Sequence edits in a minibinder against a BON domain-containing protein

The site on this BON domain-containing protein from Nitrososphaerota posed a mixed chemical problem. Its largely helical surface placed acidic side chains close to methionine, valine and tyrosine, so a binder had to accommodate negative charge and nonpolar surface within one small area. All structures and binding effects described here came from computation, and none was measured.

Target sequence: MLTVIKKHSNFNKILLIFFTFINKFHHLRIMTTMIQVNLEVGNVDSAEEWTNEIVNVYADMEISDVSISGNKISFKAGLSGMDDTTGDDIKLKIDEYATMSDVEIKNISC

Starting binder, 79 residues: DGILERFRKRIDRKFPGDPELHALFRRYRERFGHLESQGQAGQAVYDFILSLFYIIKDNKGNKPEAARRVKARLRAALQ

Here is the predicted structure of the unmutated complex.
Amino acid sequence: MLTVIKKHSNFNKILLIFFTFINKFHHLRIMTTMIQVNLEVGNVDSAEEWTNEIVNVYADMEISDVSISGNKISFKAGLSGMDDTTGDDIKLKIDEYATMSDVEIKNISC
Amino acid sequence: DGILERFRKRIDRKFPGDPELHALFRRYRERFGHLESQGQAGQAVYDFILSLFYIIKDNKGNKPEAARRVKARLRAALQ
């Protein structure tokens, strides 16, 4: 009886260690560094539609806090589960999207 | 649209009078198009086509040179 109880207690400790470890990895995967993006575009029919399609081009990109005034666009962007994303990483993705969509970037800061 | 369809639309608009370019891209898409959604192979297709987009951008104002370089890249990929 005591031997069974002692083994059960050790099993629960092992499960707690696994649960803590799994939650730690899950938390690391969720933490996404977000970068402020400010840009002005040319030659678009709709800056809103152009901006809203970014997440359809890049499934791993997270975008929030979108503000658009004419062709001046601002938002926060990150790469899902990456906590070391730089402004240059985001700028590269935006430049790729602009190139593929034949859109001129007049200026950009990340 | 995926990157292959985006590129087809780009060459339709920018190079409507270049049947060799369209034929080469159609051959590329027939051979490799199924890879577009397949992990590392899909990434290779994406990167290749993205490089063609940049050839067109980098040669803005010189459409014959842009077309020549894109066709050369497509021929190399098909060999």

The starting model engaged the target through binder helices 1 and 3. Binder Ile3, Tyr46, Leu50 and Phe53 gathered around target Met100, while binder Arg10, Arg13 and Lys14 met the loop residue Asp102. Binder Tyr54 and Lys57 contacted target Asp95 and Thr99. Every edit was made in the binder, and each variant was compared with the parent sequence, meaning the best design up to that point.

(1) Y46L was predicted to bind much more weakly than the parent sequence. Binder Tyr46, in helix 3, had rested against target Met100, and with leucine there the complex could not be modelled reliably. Leucine is also hydrophobic, so the loss suggested that the reach or flat face of the ring mattered.

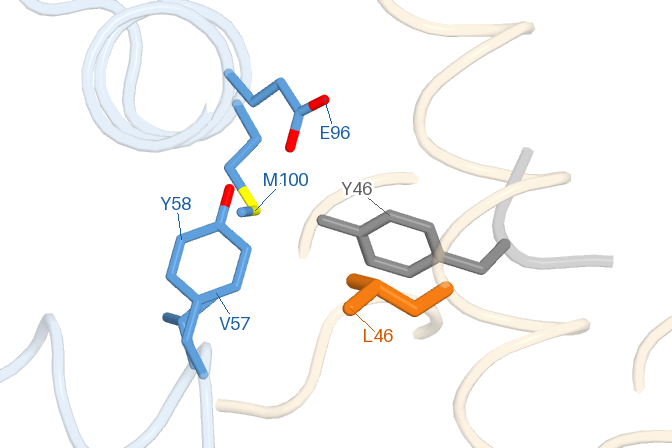
Y46L is shown near target Val57, Tyr58, Glu96 and Met100, with the old side chain gray, the new one orange and target residues blue, as in all close-ups. The close-ups each come from a single predicted structure, whose polar contacts are dashed; the text follows the consensus of the predictions, so the two can differ.

(2) R6F/Y46V registered a large drop in predicted affinity. Binder Arg6, in helix 1, had only grazed target Val57, and the variant had no dependable placement. Valine again removed the ring beside target Met100, which may have sufficed, leaving the effect of Phe6 unresolved.

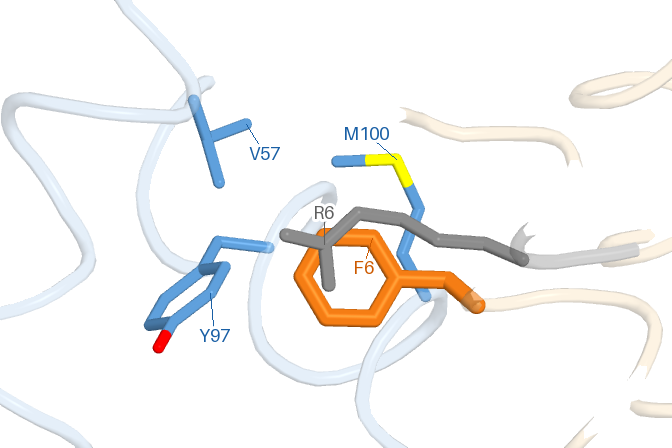
R6F is shown with target Val57, Tyr97 and Met100.

(3) According to the structural model, G2H/R6K/R29H increased binding to the target. In helix 1, binder Gly2 had made no lasting contact, whereas His2 hydrogen-bonded to target Glu53 and lay against Val57 and Tyr58. Binder Lys6 exchanged the marginal contact of arginine for a salt bridge to target Glu53 and a hydrogen bond to Ser101. Position 29, in helix 2, stayed clear of the target. The new polar pairings plausibly explained the gain, although no edit was isolated. All three were carried forward in the new parent sequence.

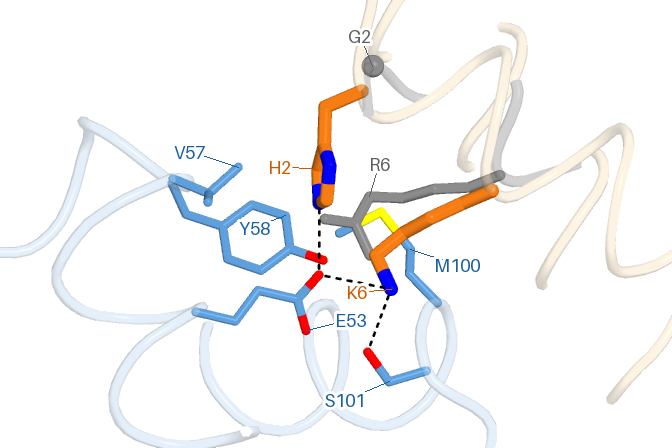
R6K and G2H are shown with target Glu53, Val57, Tyr58, Met100 and Ser101.

(4) The computed verdict on K57N was greatly reduced binding. Binder Lys57, in helix 3, had formed a salt bridge with target Asp95 and both touched and hydrogen-bonded to Thr99. The variant gave no trustworthy complex, probably because asparagine lacks the charge and length to serve both partners.

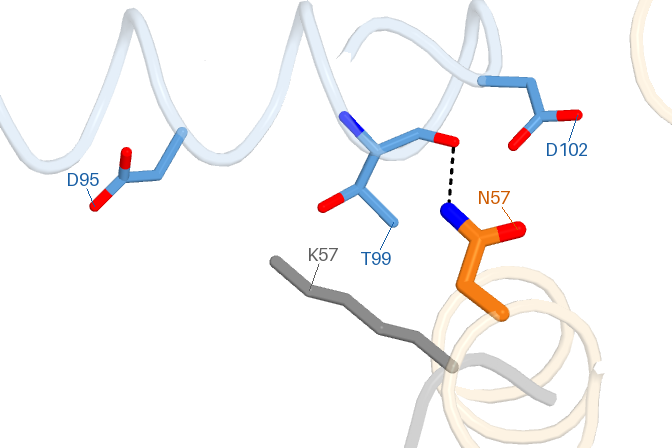
K57N is shown with target Asp95, Thr99 and Asp102.

(5) With Q40P/K71A, the modelled complex seemed about as tightly bound as before. Binder positions 40, in helix 3, and 71, in helix 4, made no persistent target contact before or after editing, consistent with the neutral result. The parent sequence was retained.

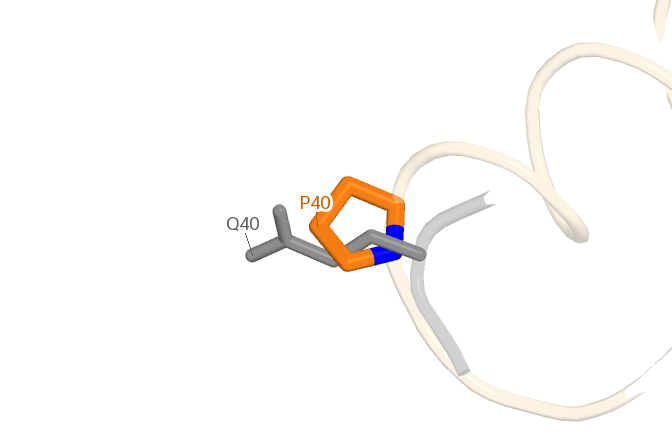
Q40P is shown, with no target residue close enough to be drawn.

(6) Introduced into the parent sequence, H2E sharply loosened predicted binding. Binder Glu2 kept none of the contacts that His2 had made with target Glu53, Val57 and Tyr58, and binder Lys6 also lost its bonds to target Glu53 and Ser101. Repulsion between the new carboxylate and target Glu53 may have displaced this end of helix 1.

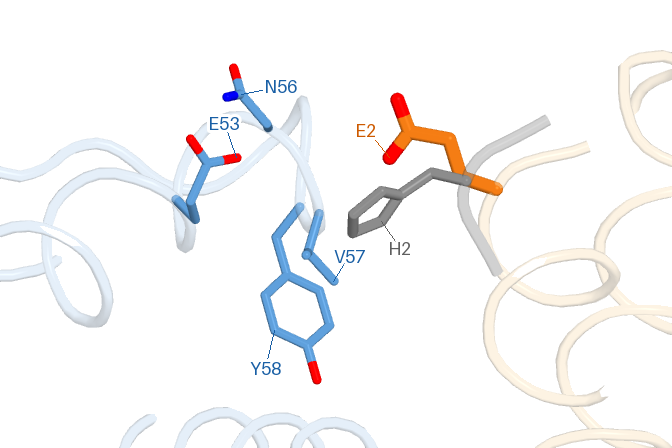
H2E is shown with target Glu53, Asn56, Val57 and Tyr58.

(7) Against the parent sequence, R10K/L50Y was far weaker in the prediction, and its binding geometry was uncertain. Binder Arg10, in helix 1, had hydrogen-bonded to the backbone of target Thr99 and Met100 and touched Asp102. Binder Leu50, in helix 3, had fitted against target Glu96 and Met100. Lysine lacks the broad hydrogen-bonding head of arginine, and tyrosine may have crowded the interface, so either could have been responsible.

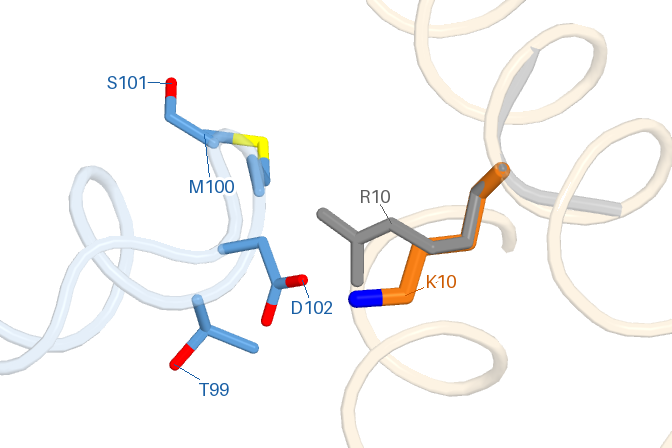
R10K, laid onto the earlier design's pose, is shown with target Thr99, Met100, Ser101 and Asp102.

(8) For K6E/Y46R/F53L, computed affinity fell steeply, and no reliable arrangement emerged. The edits reversed the charge that had paired with target Glu53 and removed two helix 3 rings, binder Tyr46 and Phe53, from target Met100. Repulsion and poorer nonpolar contact were both plausible but could not be separated.

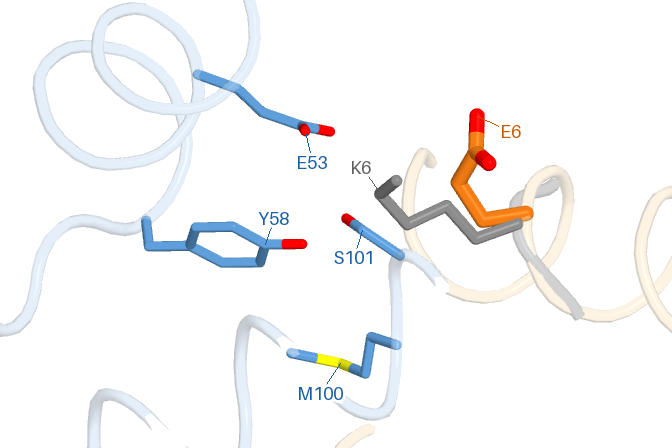
K6E, laid onto the earlier design's pose, is shown with target Glu53, Tyr58, Met100 and Ser101.

(9) The model indicated that Y46L/L50I greatly decreased binding. Both original binder residues had contacted target Met100, with Leu50 also touching Glu96, and the variant could not be positioned with confidence. Y46L alone had already carried a large penalty, so the result showed only that isoleucine did not rescue it.

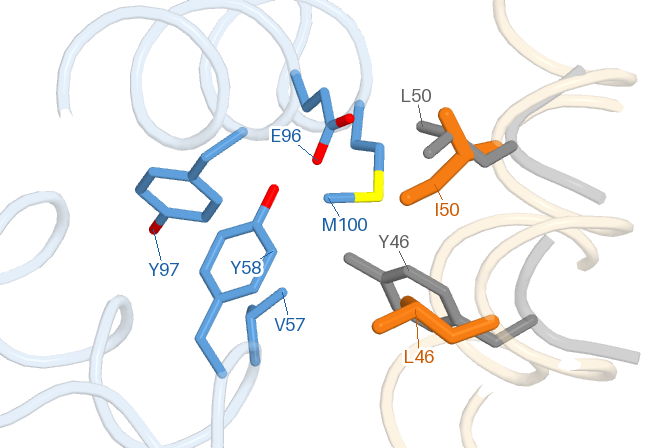
L50I and Y46L are shown with target Val57, Tyr58, Glu96, Tyr97 and Met100.

(10) For I3P, the predicted verdict was much poorer binding. Binder Ile3 had supplied nonpolar contact from helix 1 to target Met100, and the proline variant had no well-defined bound position. Proline offers less reach and lacks a backbone amide hydrogen, so it may have both uncovered the methionine and altered the start of the helix.

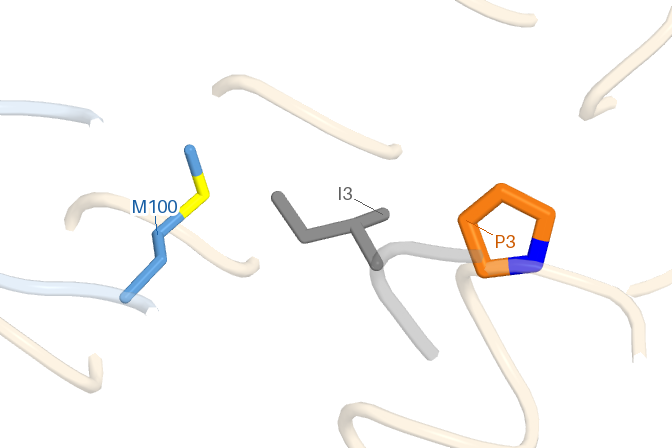
I3P, laid onto the earlier design's pose, is shown with target Met100.

(11) With Y46T/F53Q, the complex appeared far more loosely bound in the prediction, and its structure was doubtful. Smaller polar side chains replaced both binder rings that had contacted target Met100. They probably made a poor environment for its thioether side chain, which is well suited to aromatic neighbours.

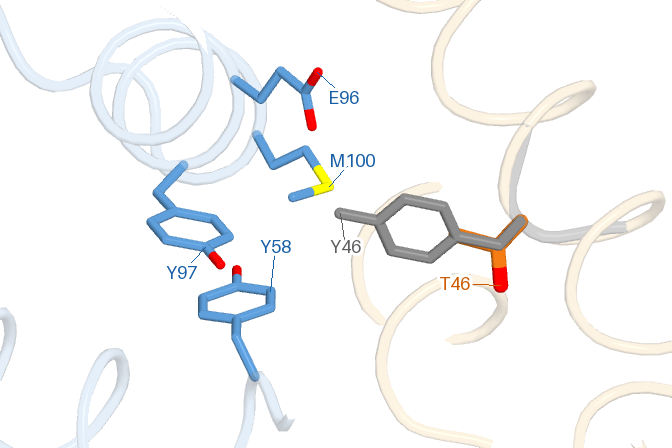
Y46T, laid onto the earlier design's pose, is shown with target Tyr58, Glu96, Tyr97 and Met100.

(12) Placed in the parent sequence, K14D tightened predicted binding. Binder Lys14, in helix 1, had formed a salt bridge with target Asp102 at the start but by now only brushed it, and Asp14 made no stable contact. Elsewhere, binder Tyr46 gained a hydrogen bond to target Glu96, while binder His2 lost its hydrogen bond to target Glu53 and its contact with Tyr58. This exchange did not clearly explain the gain. The variant became the parent sequence.

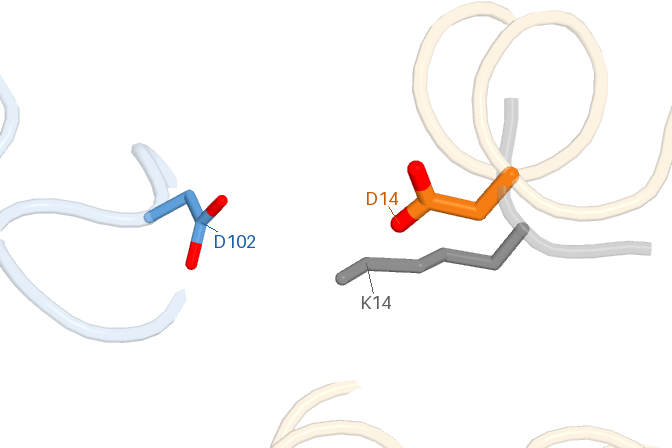
K14D is shown with target Asp102.

(13) L4F/K71A was predicted to bind more strongly than the parent sequence. Neither binder position 4, in helix 1, nor 71, in helix 4, held a target contact before or after. Binder His2 nevertheless regained its hydrogen bond to target Glu53 and its contact with Tyr58, while the bond from binder Tyr46 to target Glu96 disappeared. An indirect effect on the binder's helices was possible, but neither edit was tested alone. Both were carried forward.

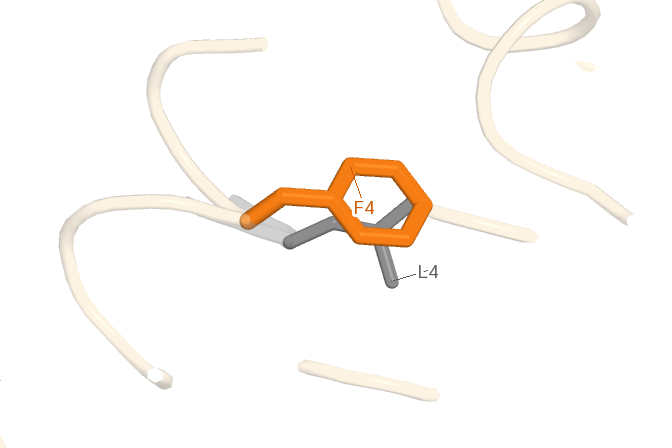
L4F is shown, with no target residue near enough to appear.

(14) F53E/Y54F brought a large fall in computed affinity and left the docking uncertain. Binder Glu53 put a charge where phenylalanine had touched target Met100. Binder Tyr54, also in helix 3, had leaned on target Thr99 and hydrogen-bonded to Asp95 through a hydroxyl that phenylalanine lacks. Either change could have contributed.

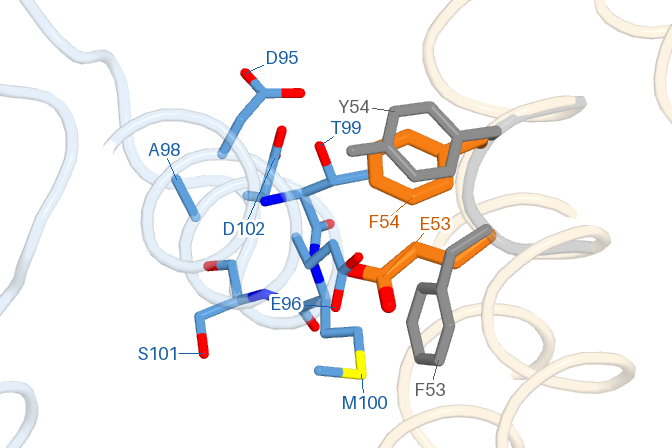
Y54F and F53E, laid onto the earlier design's pose, are shown with target Asp95, Glu96 and Ala98 through Asp102.

(15) According to the model, H2F/I3T greatly decreased binding, with no credible complex obtained. Phenylalanine kept a ring at binder position 2 but could not reproduce the histidine's hydrogen bond to target Glu53. Threonine offered target Met100 less nonpolar surface than binder Ile3 had. Their separate costs remained unknown.

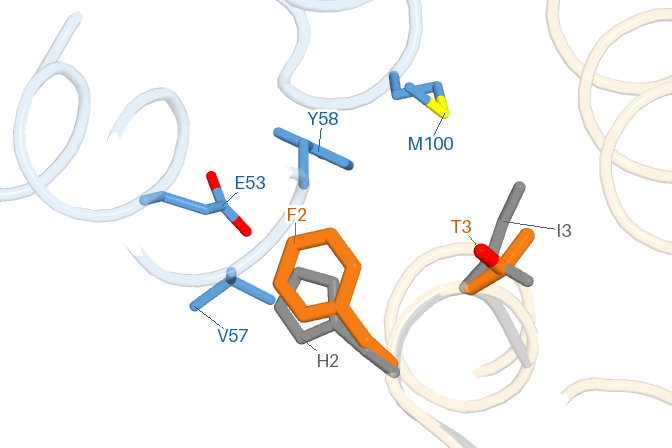
H2F and I3T, laid onto the earlier design's pose, are shown with target Glu53, Val57, Tyr58 and Met100.

(16) The predicted verdict on K6V/L50Y/F53D was severely reduced binding, and the variant could not be placed reliably. In the parent sequence, binder Lys6 bonded to target Glu53 and Ser101 and also lay along Tyr58 and Met100, a span that short, uncharged valine was unlikely to cover. The other edits put extra bulk and a negative charge where binder Leu50 and Phe53 had met target Met100, so no single cause could be assigned.

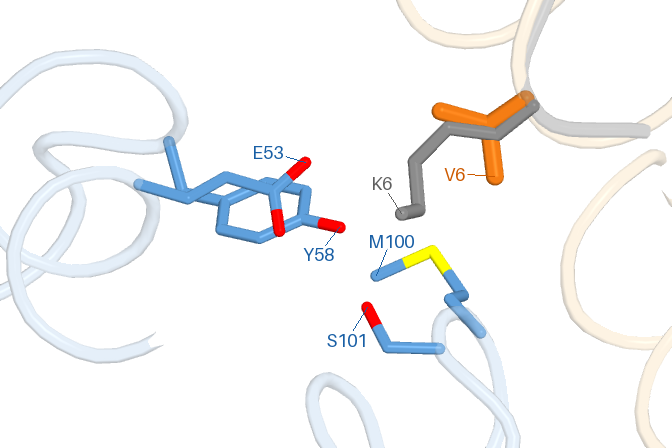
K6V, laid onto the earlier design's pose, is shown with target Glu53, Tyr58, Met100 and Ser101.

(17) With R13Q/Y46G/F53P, the modelled complex seemed much more loosely bound. Binder Gln13, in helix 1, lost the arginine's salt bridge to target Asp102, and binder Gly46 no longer reached target Met100. Binder Pro53 touched target Thr99 and Met100, although proline tends to distort a helix. Binder Phe7 gained contact with target Met100, binder Arg10 formed a salt bridge with target Asp102, and binder His2 moved from target Glu53, Val57 and Tyr58 to Asn56. These replacement contacts apparently did not offset the losses.

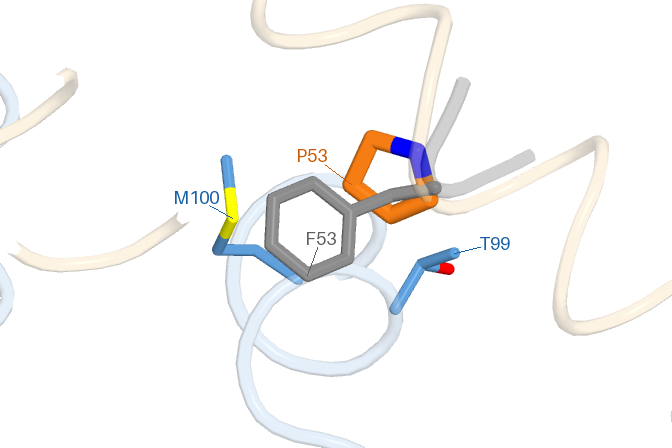
F53P is shown with target Thr99 and Met100.

(18) Built into the parent sequence, I3T/K57F greatly loosened predicted binding and gave no dependable structure. Threonine shortened the binder side chain facing target Met100, and phenylalanine removed the charge that binder Lys57 had offered target Asp95. The latter agreed with the K57N result, although I3T may also have contributed.

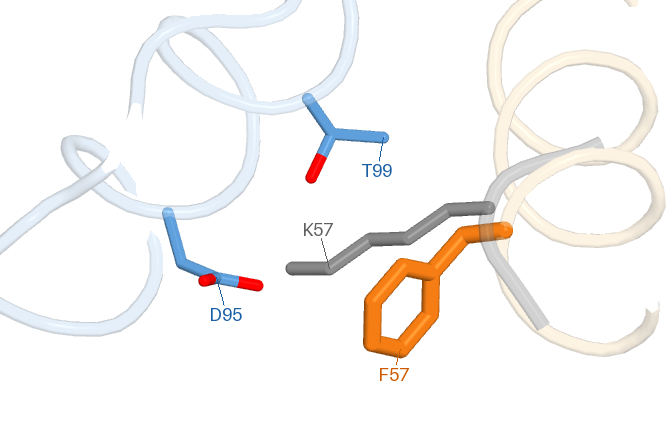
K57F, laid onto the earlier design's pose, is shown with target Asp95 and Thr99.

The best design overall was variant 13, which carried G2H/L4F/R6K/K14D/R29H/K71A. It was predicted to bind far better than the starting design, and its interface was modelled with confidence.

Final sequence: DHIFEKFRKRIDRDFPGDPELHALFRRYHERFGHLESQGQAGQAVYDFILSLFYIIKDNKGNKPEAARRVAARLRAALQ

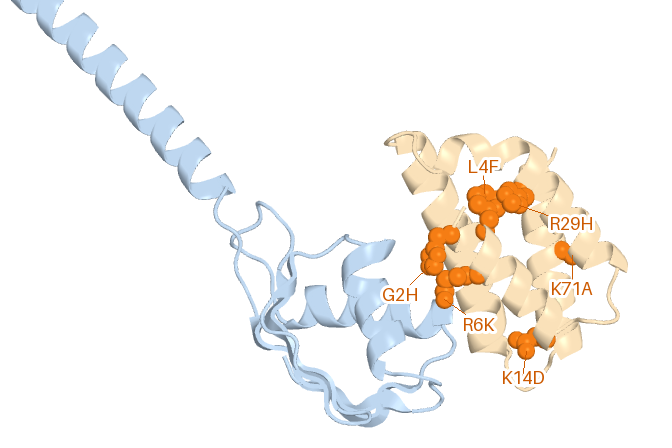
The whole final complex is shown with the target pale blue, the binder pale orange and side chains that differ from the start as orange spheres.

The predictions favored a nonpolar enclosure for target Met100, built from binder Ile3, Tyr46, Leu50 and Phe53. Single edits supported isoleucine over proline at position 3 and tyrosine over leucine at 46. Leu50 and Phe53 were changed only alongside other residues, so the case for them was less direct.

Around this core, the predictions favored hydrogen-bond donors and positive charges matched to particular acidic residues. Binder His2 and Lys6 served target Glu53, binder Tyr54 and Lys57 served target Asp95, and binder Arg13 paired with target Asp102, while binder Arg10 held the backbone of target Thr99 and Met100. Among these, only His2 and Lys57 were tested by single edits. Positive charge was not favored everywhere, since aspartate improved on lysine at the peripheral binder position 14. The changes to avoid, by these predictions, were an acid facing target Glu53, loss of the lysine facing target Asp95, and smaller, polar or helix-breaking replacements around target Met100.